User: I want to learn what makes a nanobody better against one target, a DUF1829 domain-containing protein from Negativicutes; the sequence may be one domain of it. Here are the two chains, each numbered sequentially from its first residue.
Target: MENHVDNYLAWLKENMTQTKLENGLIEVTTPFLDRNNDYTQIYFKKETDSTYIVTDLGYTVTELILSGVDLTTNRRKMIFNQILCRLGIQYDEREKALFIKCDKSKLPVAQHILMQGMLDVNDMFYLANRTVKSLFYDDVCKFFDENDIFYSKDINIVGKSGLNHSFDFLLQRNKKNPERLIRLLNVPNRSNTERLLFAWQDVSAARNFATDTSKFIIIINDNKNVSETLLESIDNYAACPIKWSDRNDYLEKLG
Starting nanobody: QVQLVESGGGLVQAGGSLRLSCAASGSTGLILSQGWYRQAPGKQRELVATIFVRGKILYADSVKGRFTISRDNAKNTVYLQMNSLKPEDTAVYYCRHYVSSTLSFESYWGQGTQVTVSS

A model of the two together, with the target as the first chain:
Amino acid sequence: MENHVDNYLAWLKENMTQTKLENGLIEVTTPFLDRNNDYTQIYFKKETDSTYIVTDLGYTVTELILSGVDLTTNRRKMIFNQILCRLGIQYDEREKALFIKCDKSKLPVAQHILMQGMLDVNDMFYLANRTVKSLFYDDVCKFFDENDIFYSKDINIVGKSGLNHSFDFLLQRNKKNPERLIRLLNVPNRSNTERLLFAWQDVSAARNFATDTSKFIIIINDNKNVSETLLESIDNYAACPIKWSDRNDYLEKLG
Amino acid sequence: QVQLVESGGGLVQAGGSLRLSCAASGSTGLILSQGWYRQAPGKQRELVATIFVRGKILYADSVKGRFTISRDNAKNTVYLQMNSLKPEDTAVYYCRHYVSSTLSFESYWGQGTQVTVSS
Repeated sequence: MENHVDNYLAWLKENMTQTKLENGLIEVTTPFLDRNNDYTQIYFKKETDSTYIVTDLGYTVTELILSGVDLTTNRRKMIFNQILCRLGIQYDEREKALFIKCDKSKLPVAQHILMQGMLDVNDMFYLANRTVKSLFYDDVCKFFDENDIFYSKDINIVGKSGLNHSFDFLLQRNKKNPERLIRLLNVPNRSNTERLLFAWQDVSAARNFATDTSKFIIIINDNKNVSETLLESIDNYAACPIKWSDRNDYLEKLG
Repeated sequence: QVQLVESGGGLVQAGGSLRLSCAASGSTGLILSQGWYRQAPGKQRELVATIFVRGKILYADSVKGRFTISRDNAKNTVYLQMNSLKPEDTAVYYCRHYVSSTLSFESYWGQGTQVTVSS
């Protein structure tokens, strides 16, 4: 009879390694992958005769922050703290280290719990990014609906390069306005802006043969200040920047 | 008991290069990670690059492709090669070592070195 527990435990043992480092530090490499396909590593150190520390040495939170997740916002800070509180994981803010202190008899459970916490914190990358995009996108949809602006979502157009480009909305041509392609700029920085402008340049080059040309609109989340240089670059590429805060001034263009 | 001394800062024109060094004196124990942080006037200190005990390197997005962190374990020294410098890189740069001694984990910081990038 096949024993799924025994088979899994044998696989874990074969795919986990232990390395003794200096000063009594022990490194365990696990077969569990983070979102970057890197193996997770957990460290053990005897703190006193009766206590041990199990830690990631700050890797998990450091990697998340450097990937662009701001853990200081109220929502993300709350989610982070809920993960740690639910699992009983401690956090050293100075070193950004996740850790558990326990006696020797609890080490296997502490190792398991810390691994769960490291993966949960790592995955906040997806939750935080999805949440921010969804809110602004939904706000724009609500604004269009409230003002009787009819739109199609998630439009794909092949550019002159042969690349497929996605646009958030299309507003149909009418007597007052041409067809309008819309991209949302939720995080207005140079890199995101350049990607949107290339997409427009590539699409507009492919459409040069049509007698009925489309306009390109970028709706910018200006919850924080947006640099004048960024707005000027959009204008220089023959795109229409609309700050979200000014949206009501543009109802005729969006009609 | 461990002292960190940064060097290699200075004034440079945009597009130029600098190499920062951070040398540790005293008994450091096992180095768990080494990093470079920076603090511009009126801003909070931010991580620029870090290298972990098994060699994994992480960079802030703002410096990826321009900055390279490295280390010389024989000299207990960590380096930051900064290429294609921009005025936005102007800051005081701080070195950090995170170490394991026999009894504890400890963090050490340097005094900082000024980097100024003129346009």
How does the starting design sit?

Model: One caution first: the poses and the effects on binding alike are computed by a model, and nothing here has been measured at a bench. In the predicted pose, the binder's CDR1 and CDR2 supply most of the greasy contact. L30 lies against the target's L21, E22 and L25, and L32 against L57. F52 covers G58 and Y59, while L58 reaches Y59, T62, E63 and L66, with framework L47 also on L66. V53 touches Y43, R54 forms a salt bridge with E27, and K56 rests on Y59.

CDR3 mixes chemistries. F105 is buried among L25, K45, I53, T55 and L57. Y98 contacts L57 and E95, and R96 and S107 bind E95 by salt bridge and hydrogen bond. S100 hydrogen-bonds to N23 through its backbone and also to K45, while S101 and T102 offer backbone hydrogen bonds to K45. This design is the first incumbent.

User: Step one is in CDR2: L58→F. Does a bigger, aromatic side chain help beside the target's Y59 and L66?

Model: Predicted affinity is lower, so L58 stays. F58 still touches Y59, E63 and L66 but loses T62, which the binder's F52 now contacts instead. Perhaps the ring is too bulky to settle where leucine does.

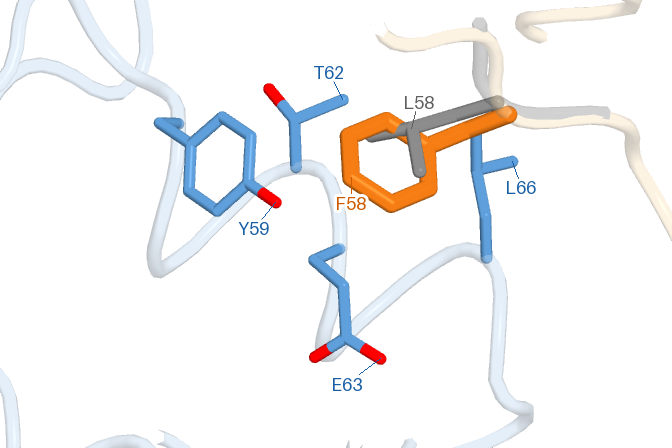
Binder L58→F, with the old side chain in gray, the new one in orange and the target's Y59, T62, E63 and L66 in blue. These views use one predicted model apiece and draw its polar contacts as dashes; the text counts only contacts that most of the models share.

User: The next step pairs two replacements that trim side chains: L30→S in CDR1 and V53→A in CDR2. What happens?

Model: Much lower predicted affinity, and neither is kept. L30 had covered L21, E22 and L25, and V53 had touched Y43; the model places neither S30 nor A53 with confidence. Both replacements remove greasy surface, which probably hurts, but the pair can't show which one matters more.

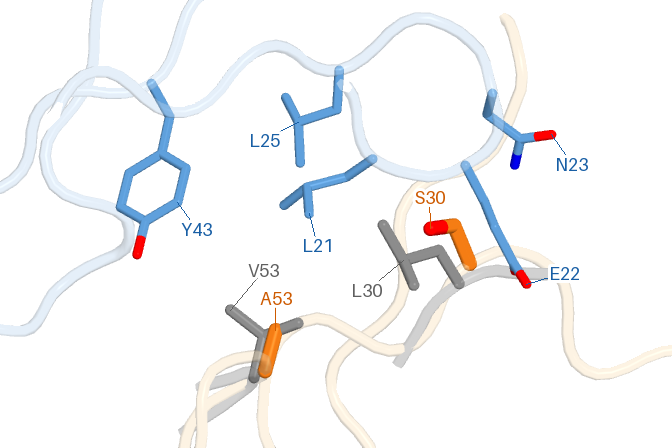
Binder L30→S and V53→A, near the target's L21, E22, N23, L25 and Y43.

User: What about F52→Y in CDR2? It keeps the ring and adds a hydroxyl.

Model: The incumbent holds, because predicted affinity is lower with Y52. The new ring stays on the target's Y59 but no longer on G58, and T102 loses its backbone hydrogen bond to K45. The added polarity may suit this mostly greasy contact poorly.

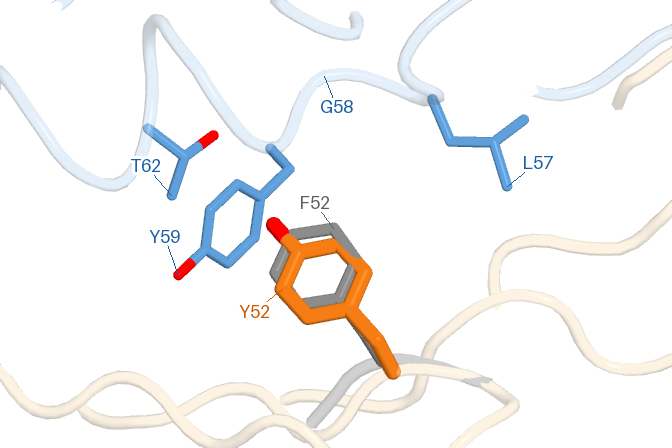
Binder F52→Y, beside the target's L57, G58, Y59 and T62.

User: Now CDR3: S100→G, which removes the side chain altogether. How does that fare?

Model: Badly: predicted affinity is much lower, and S100 remains. The backbone hydrogen bond to N23 survives, but the one to K45 disappears. Elsewhere R54 gains a hydrogen bond to T19, and F52 lets go of G58. A likely reason is that glycine has no side chain with which to meet K45.

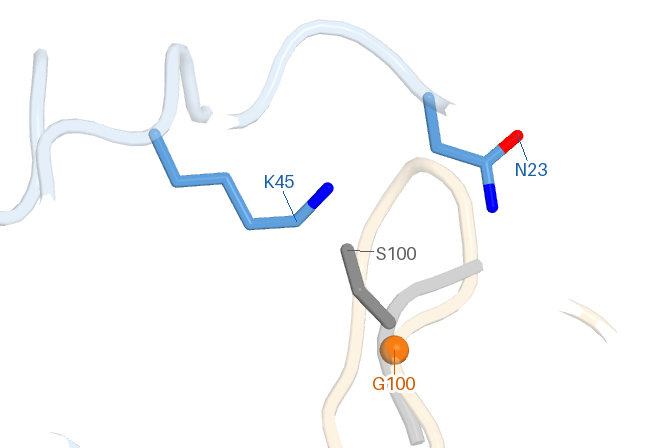
Binder S100→G, with the target's N23 and K45.

User: Back to CDR1, with L30→K. E22 is close by on the target, so could a positive charge find a partner?

Model: Not according to the model, which gives a much lower predicted affinity. L30's contacts with L21, E22 and L25 give way to a lysine with no reliable placement. Putting a charge where leucine met two target leucines is probably costly, even with E22 nearby. The incumbent is unchanged.

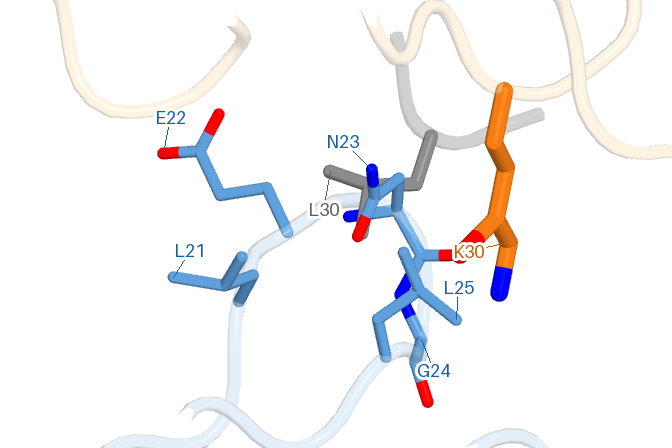
Binder L30→K, near the target's L21, E22, N23, G24 and L25.

User: The following step changes two CDR3 residues near the target's E95: R96→H and Y98→K. Does the rearranged charge work?

Model: Predicted affinity is lower for the pair, and neither is adopted. H96 makes no steady contact, so R96's salt bridge with E95 is gone. K98 forms its own salt bridge with E95 and a hydrogen bond to that residue's backbone, but gives up Y98's contact with L57. The charge pairing seems to have moved rather than grown, at the price of an aromatic ring. The two effects can't be separated.

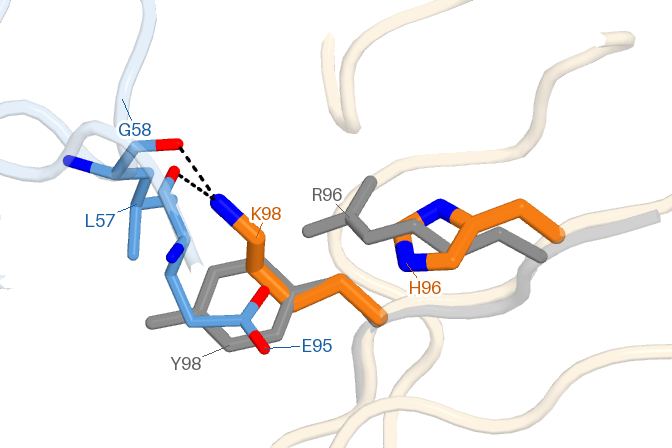
Binder R96→H and Y98→K, near the target's L57, G58 and E95.

User: F52→Y returns, this time with S101→N in CDR3. Does the company change anything?

Model: It doesn't rescue it: predicted affinity is again lower than the incumbent's. Y52 once more keeps Y59 and loses G58. N101 retains the backbone hydrogen bond to K45 that S101 made. The tyrosine alone was already unfavorable, so it may account for the result, though N101's own share is unknown.

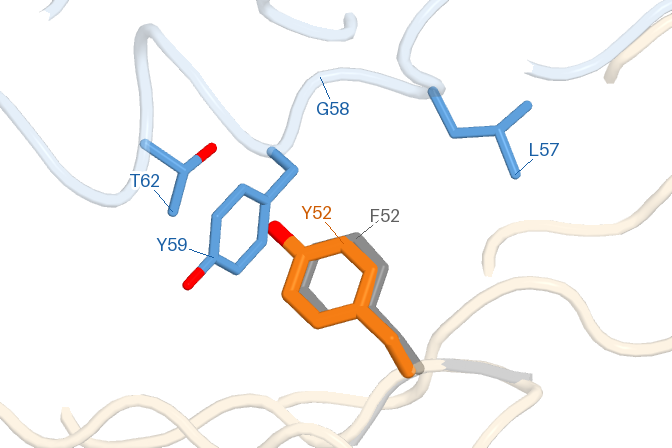
Binder F52→Y, beside the target's L57, G58, Y59 and T62.

User: Next come neighbors in CDR2: V53→Y and R54→K. The second keeps the positive charge. Where does that lead?

Model: To a much lower predicted affinity, so V53 and R54 both stay. K54 preserves the contact and salt bridge with E27. Y53, however, leaves Y43 for L21, and L30 loses its contact with L25. The larger side chain at 53 may be crowding L30, but the pair doesn't prove it.

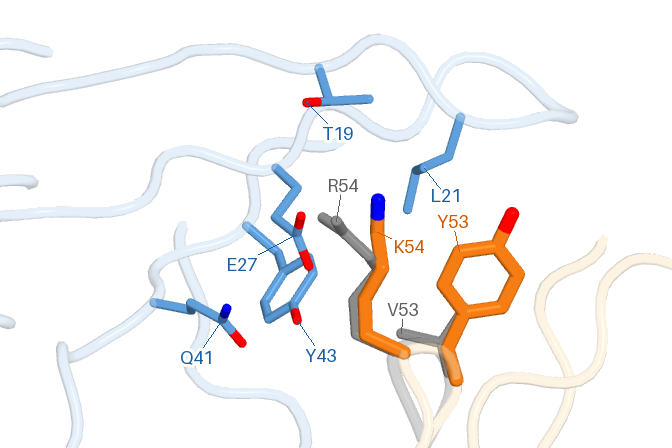
Binder V53→Y and R54→K, near the target's T19, L21, E27, Q41 and Y43.

User: Then a pair across two loops: L32→H in CDR1 and F52→L in CDR2. What does the model say?

Model: Predicted affinity falls a long way, and the incumbent remains. L32 had rested on L57, and F52 on G58 and Y59; neither H32 nor L52 is placed with confidence. Swapping a greasy residue for a more polar one and an aromatic for a smaller side chain plausibly weakens this patch, but the blame can't be divided.

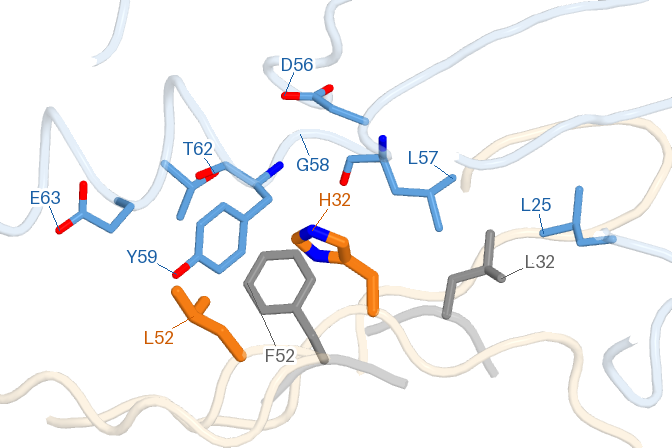
Binder L32→H and F52→L, near the target's L25, D56, L57, G58, Y59, T62 and E63.

User: S101→D on its own adds a negative charge in CDR3, with K45 in reach. Does it matter?

Model: Hardly: predicted affinity is about the same, and S101 stays. The backbone hydrogen bond to K45 is there before and after, and the new carboxylate brings no listed contact. Since the backbone makes that bond, the side chain may simply count for little here.

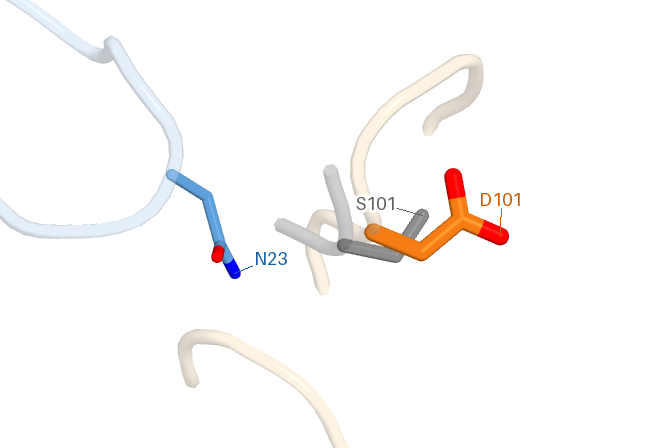
Binder S101→D, with the target's N23.

User: The next step combines L58→I in CDR2 with S100→T in CDR3. Both are modest changes in shape. Is the result modest too?

Model: Predicted affinity is plainly lower, and the incumbent stands. I58 keeps Y59, E63 and L66 but loses T62, which F52 picks up. T100 retains both of S100's hydrogen bonds, to N23 and K45, while F105 loses T55. Isoleucine's different branching may fit less well at 58, though the threonine can't be cleared of a part.

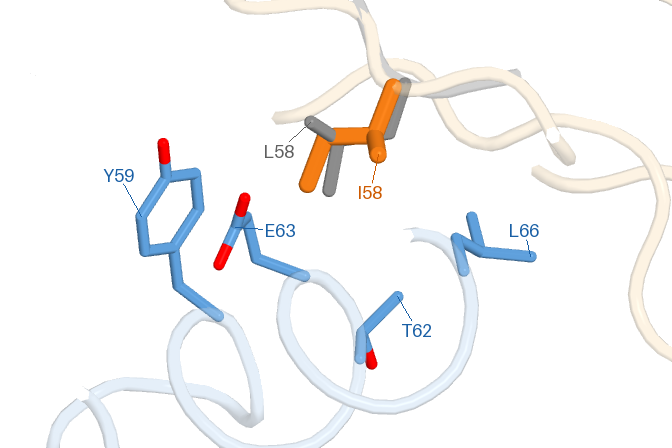
Binder L58→I, beside the target's Y59, T62, E63 and L66.

User: What of L30→V in CDR1 together with Y59→F, the binder's own Y59 in CDR2?

Model: Together they give a lower predicted affinity, and neither carries forward. V30 touches E22 and N23 but no longer L21 or L25. The binder's residue 59 only grazes the target's L66, as tyrosine or as phenylalanine. The shorter valine probably reaches less of the greasy surface, but F59 was not tested apart from it.

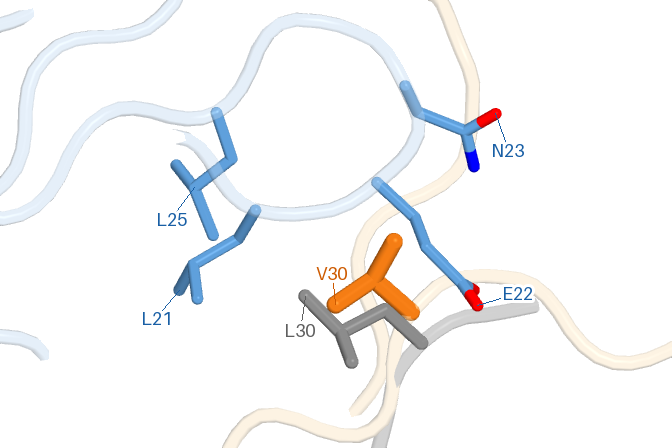
Binder L30→V, near the target's L21, E22, N23 and L25.

User: Two isoleucines come next: R54→I in CDR2 and Y98→I in CDR3. Can grease replace a charge and a ring?

Model: The model's answer is a much lower predicted affinity. R54 had its salt bridge with E27, and Y98 its contacts with L57 and E95; neither isoleucine gets a confident position. An uncharged side chain can't pair with E27, which likely contributes, but the two losses arrive together. R54 and Y98 stay.

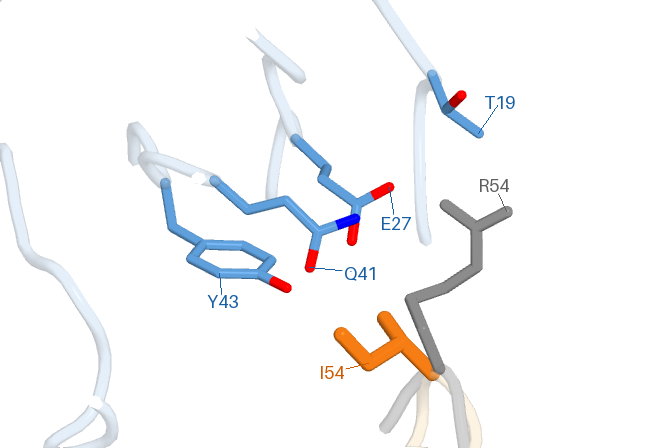
Binder R54→I, laid onto the earlier design's pose, near the target's T19, E27, Q41 and Y43.

User: And L32→I in CDR1 with F105→Q in CDR3?

Model: Much lower again in predicted affinity, so both original residues stay. I32 still rests on L57. Q105 only grazes K45 and L57, where F105 had also met L25, I53 and T55. Y98 loses L57 and T102 its backbone bond to K45, while F52 gains T62. A polar side chain in F105's greasy surroundings is the likelier problem, though the pair leaves some doubt.

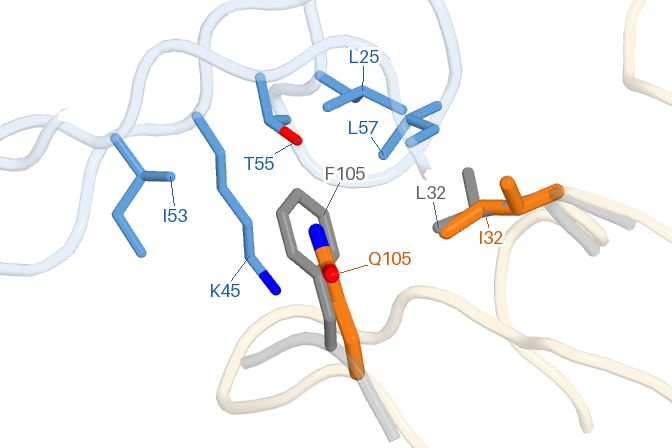
Binder L32→I and F105→Q, near the target's L25, K45, I53, T55 and L57.

User: V53→F now stands alone in CDR2. Does a large aromatic ring work there without a change at R54?

Model: Predicted affinity is lower, and V53 remains. F53 shifts from Y43 to L21, and L30 loses L25, the same pattern seen with Y53. Size is the probable issue: the bulkier ring appears to take space beside L30.

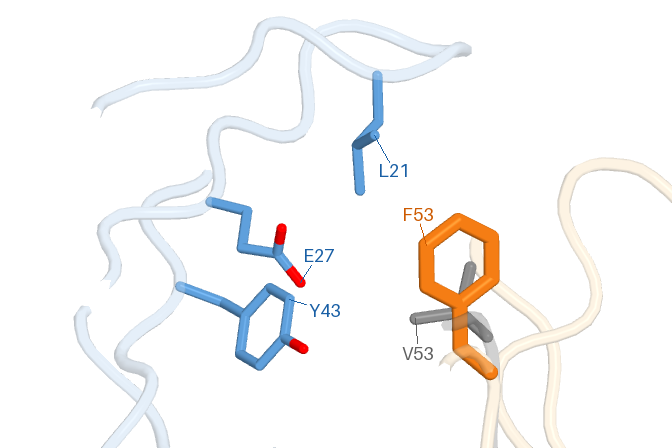
Binder V53→F, near the target's L21, E27 and Y43.

User: F52→W puts a still larger aromatic at position 52. How does it compare?

Model: Predicted affinity is higher, and W52 is carried forward in a new incumbent. F52 touched G58 and Y59; W52 covers those and adds L57 and T62. L58 gives up T62 but keeps its other contacts. The wider ring system probably covers more of the target's surface, and here the replacement is isolated.

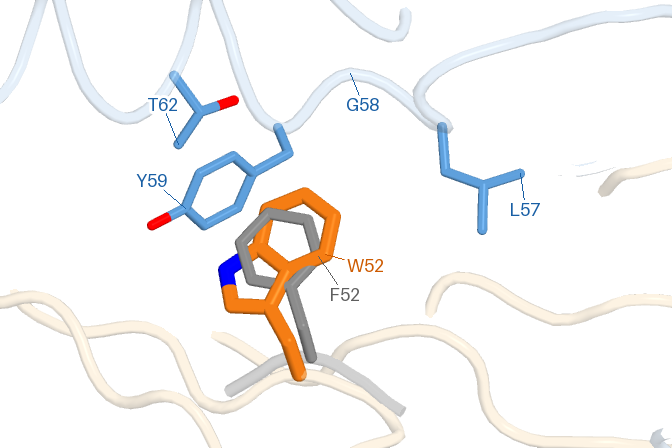
Binder F52→W, beside the target's L57, G58, Y59 and T62.

User: Building on W52, the next step makes two CDR3 replacements: S100→V and S104→R. What do they do?

Model: Together they take predicted affinity higher again, so V100 and R104 both join W52. V100 keeps the backbone hydrogen bond to N23 and trades the hydrogen bond with K45 for packing against it. R104 merely grazes K45, as S104 did. T102 gains contact with N23, and F105 loses T55. Valine may suit the greasy stretch of K45's side chain, but the credit belongs to the pair.

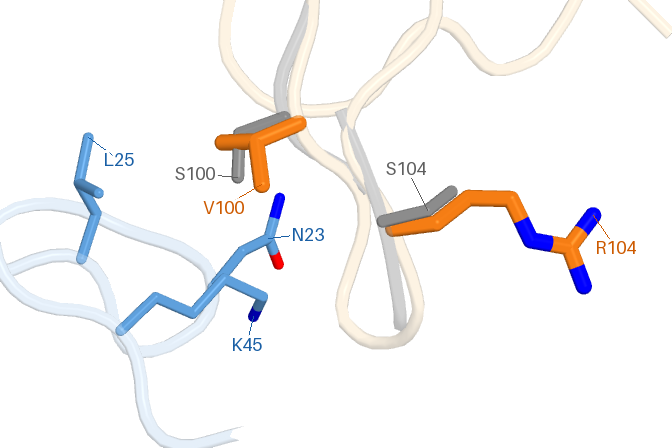
Binder S100→V and S104→R, near the target's N23, L25 and K45.

User: So which design is the overall best?

Model: The one carrying F52→W, S100→V and S104→R. Its predicted affinity is higher than the starting design's, and the model is moderately confident in its interface. Whether it truly binds is unknown.
Final nanobody: QVQLVESGGGLVQAGGSLRLSCAASGSTGLILSQGWYRQAPGKQRELVATIWVRGKILYADSVKGRFTISRDNAKNTVYLQMNSLKPEDTAVYYCRHYVVSTLRFESYWGQGTQVTVSS

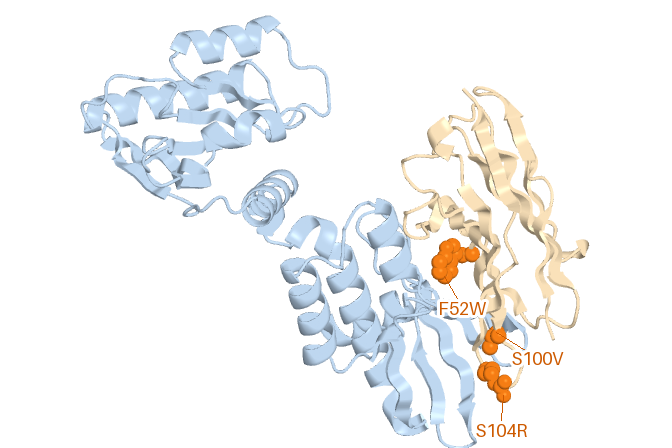
The whole final complex, with the target in pale blue, the binder in pale orange and the side chains that differ from the start as orange spheres.

User: What does this target want from a binder?

Model: The predictions favor a broad greasy face in CDR1 and CDR2. Position 52 wants a large aromatic: tryptophan beats phenylalanine, and tyrosine falls short. Leucine is the best residue tried at 30, where lysine alone is strongly unfavorable. It also looks best at 58, where phenylalanine alone does worse. Position 53 prefers compact valine to phenylalanine.

Around that face, charges should match. R54 faces E27 and R96 faces E95, so positive side chains make sense at both, although the replacements there were only tested in pairs. Y98 bridges L57 and E95, and F105 fills a greasy site; paired tests suggest keeping both rings.

At 100, some side chain seems necessary, since glycine does much worse. The hydrogen bond from S100 to K45 looks dispensable, because V100 lacks it in the best design, though R104 arrived alongside. Position 101 tolerates aspartate, probably because its backbone does the work.

What to avoid, then, is charge at 30, bulky rings at 53, a bare glycine at 100 and, more tentatively, a polar residue at 105.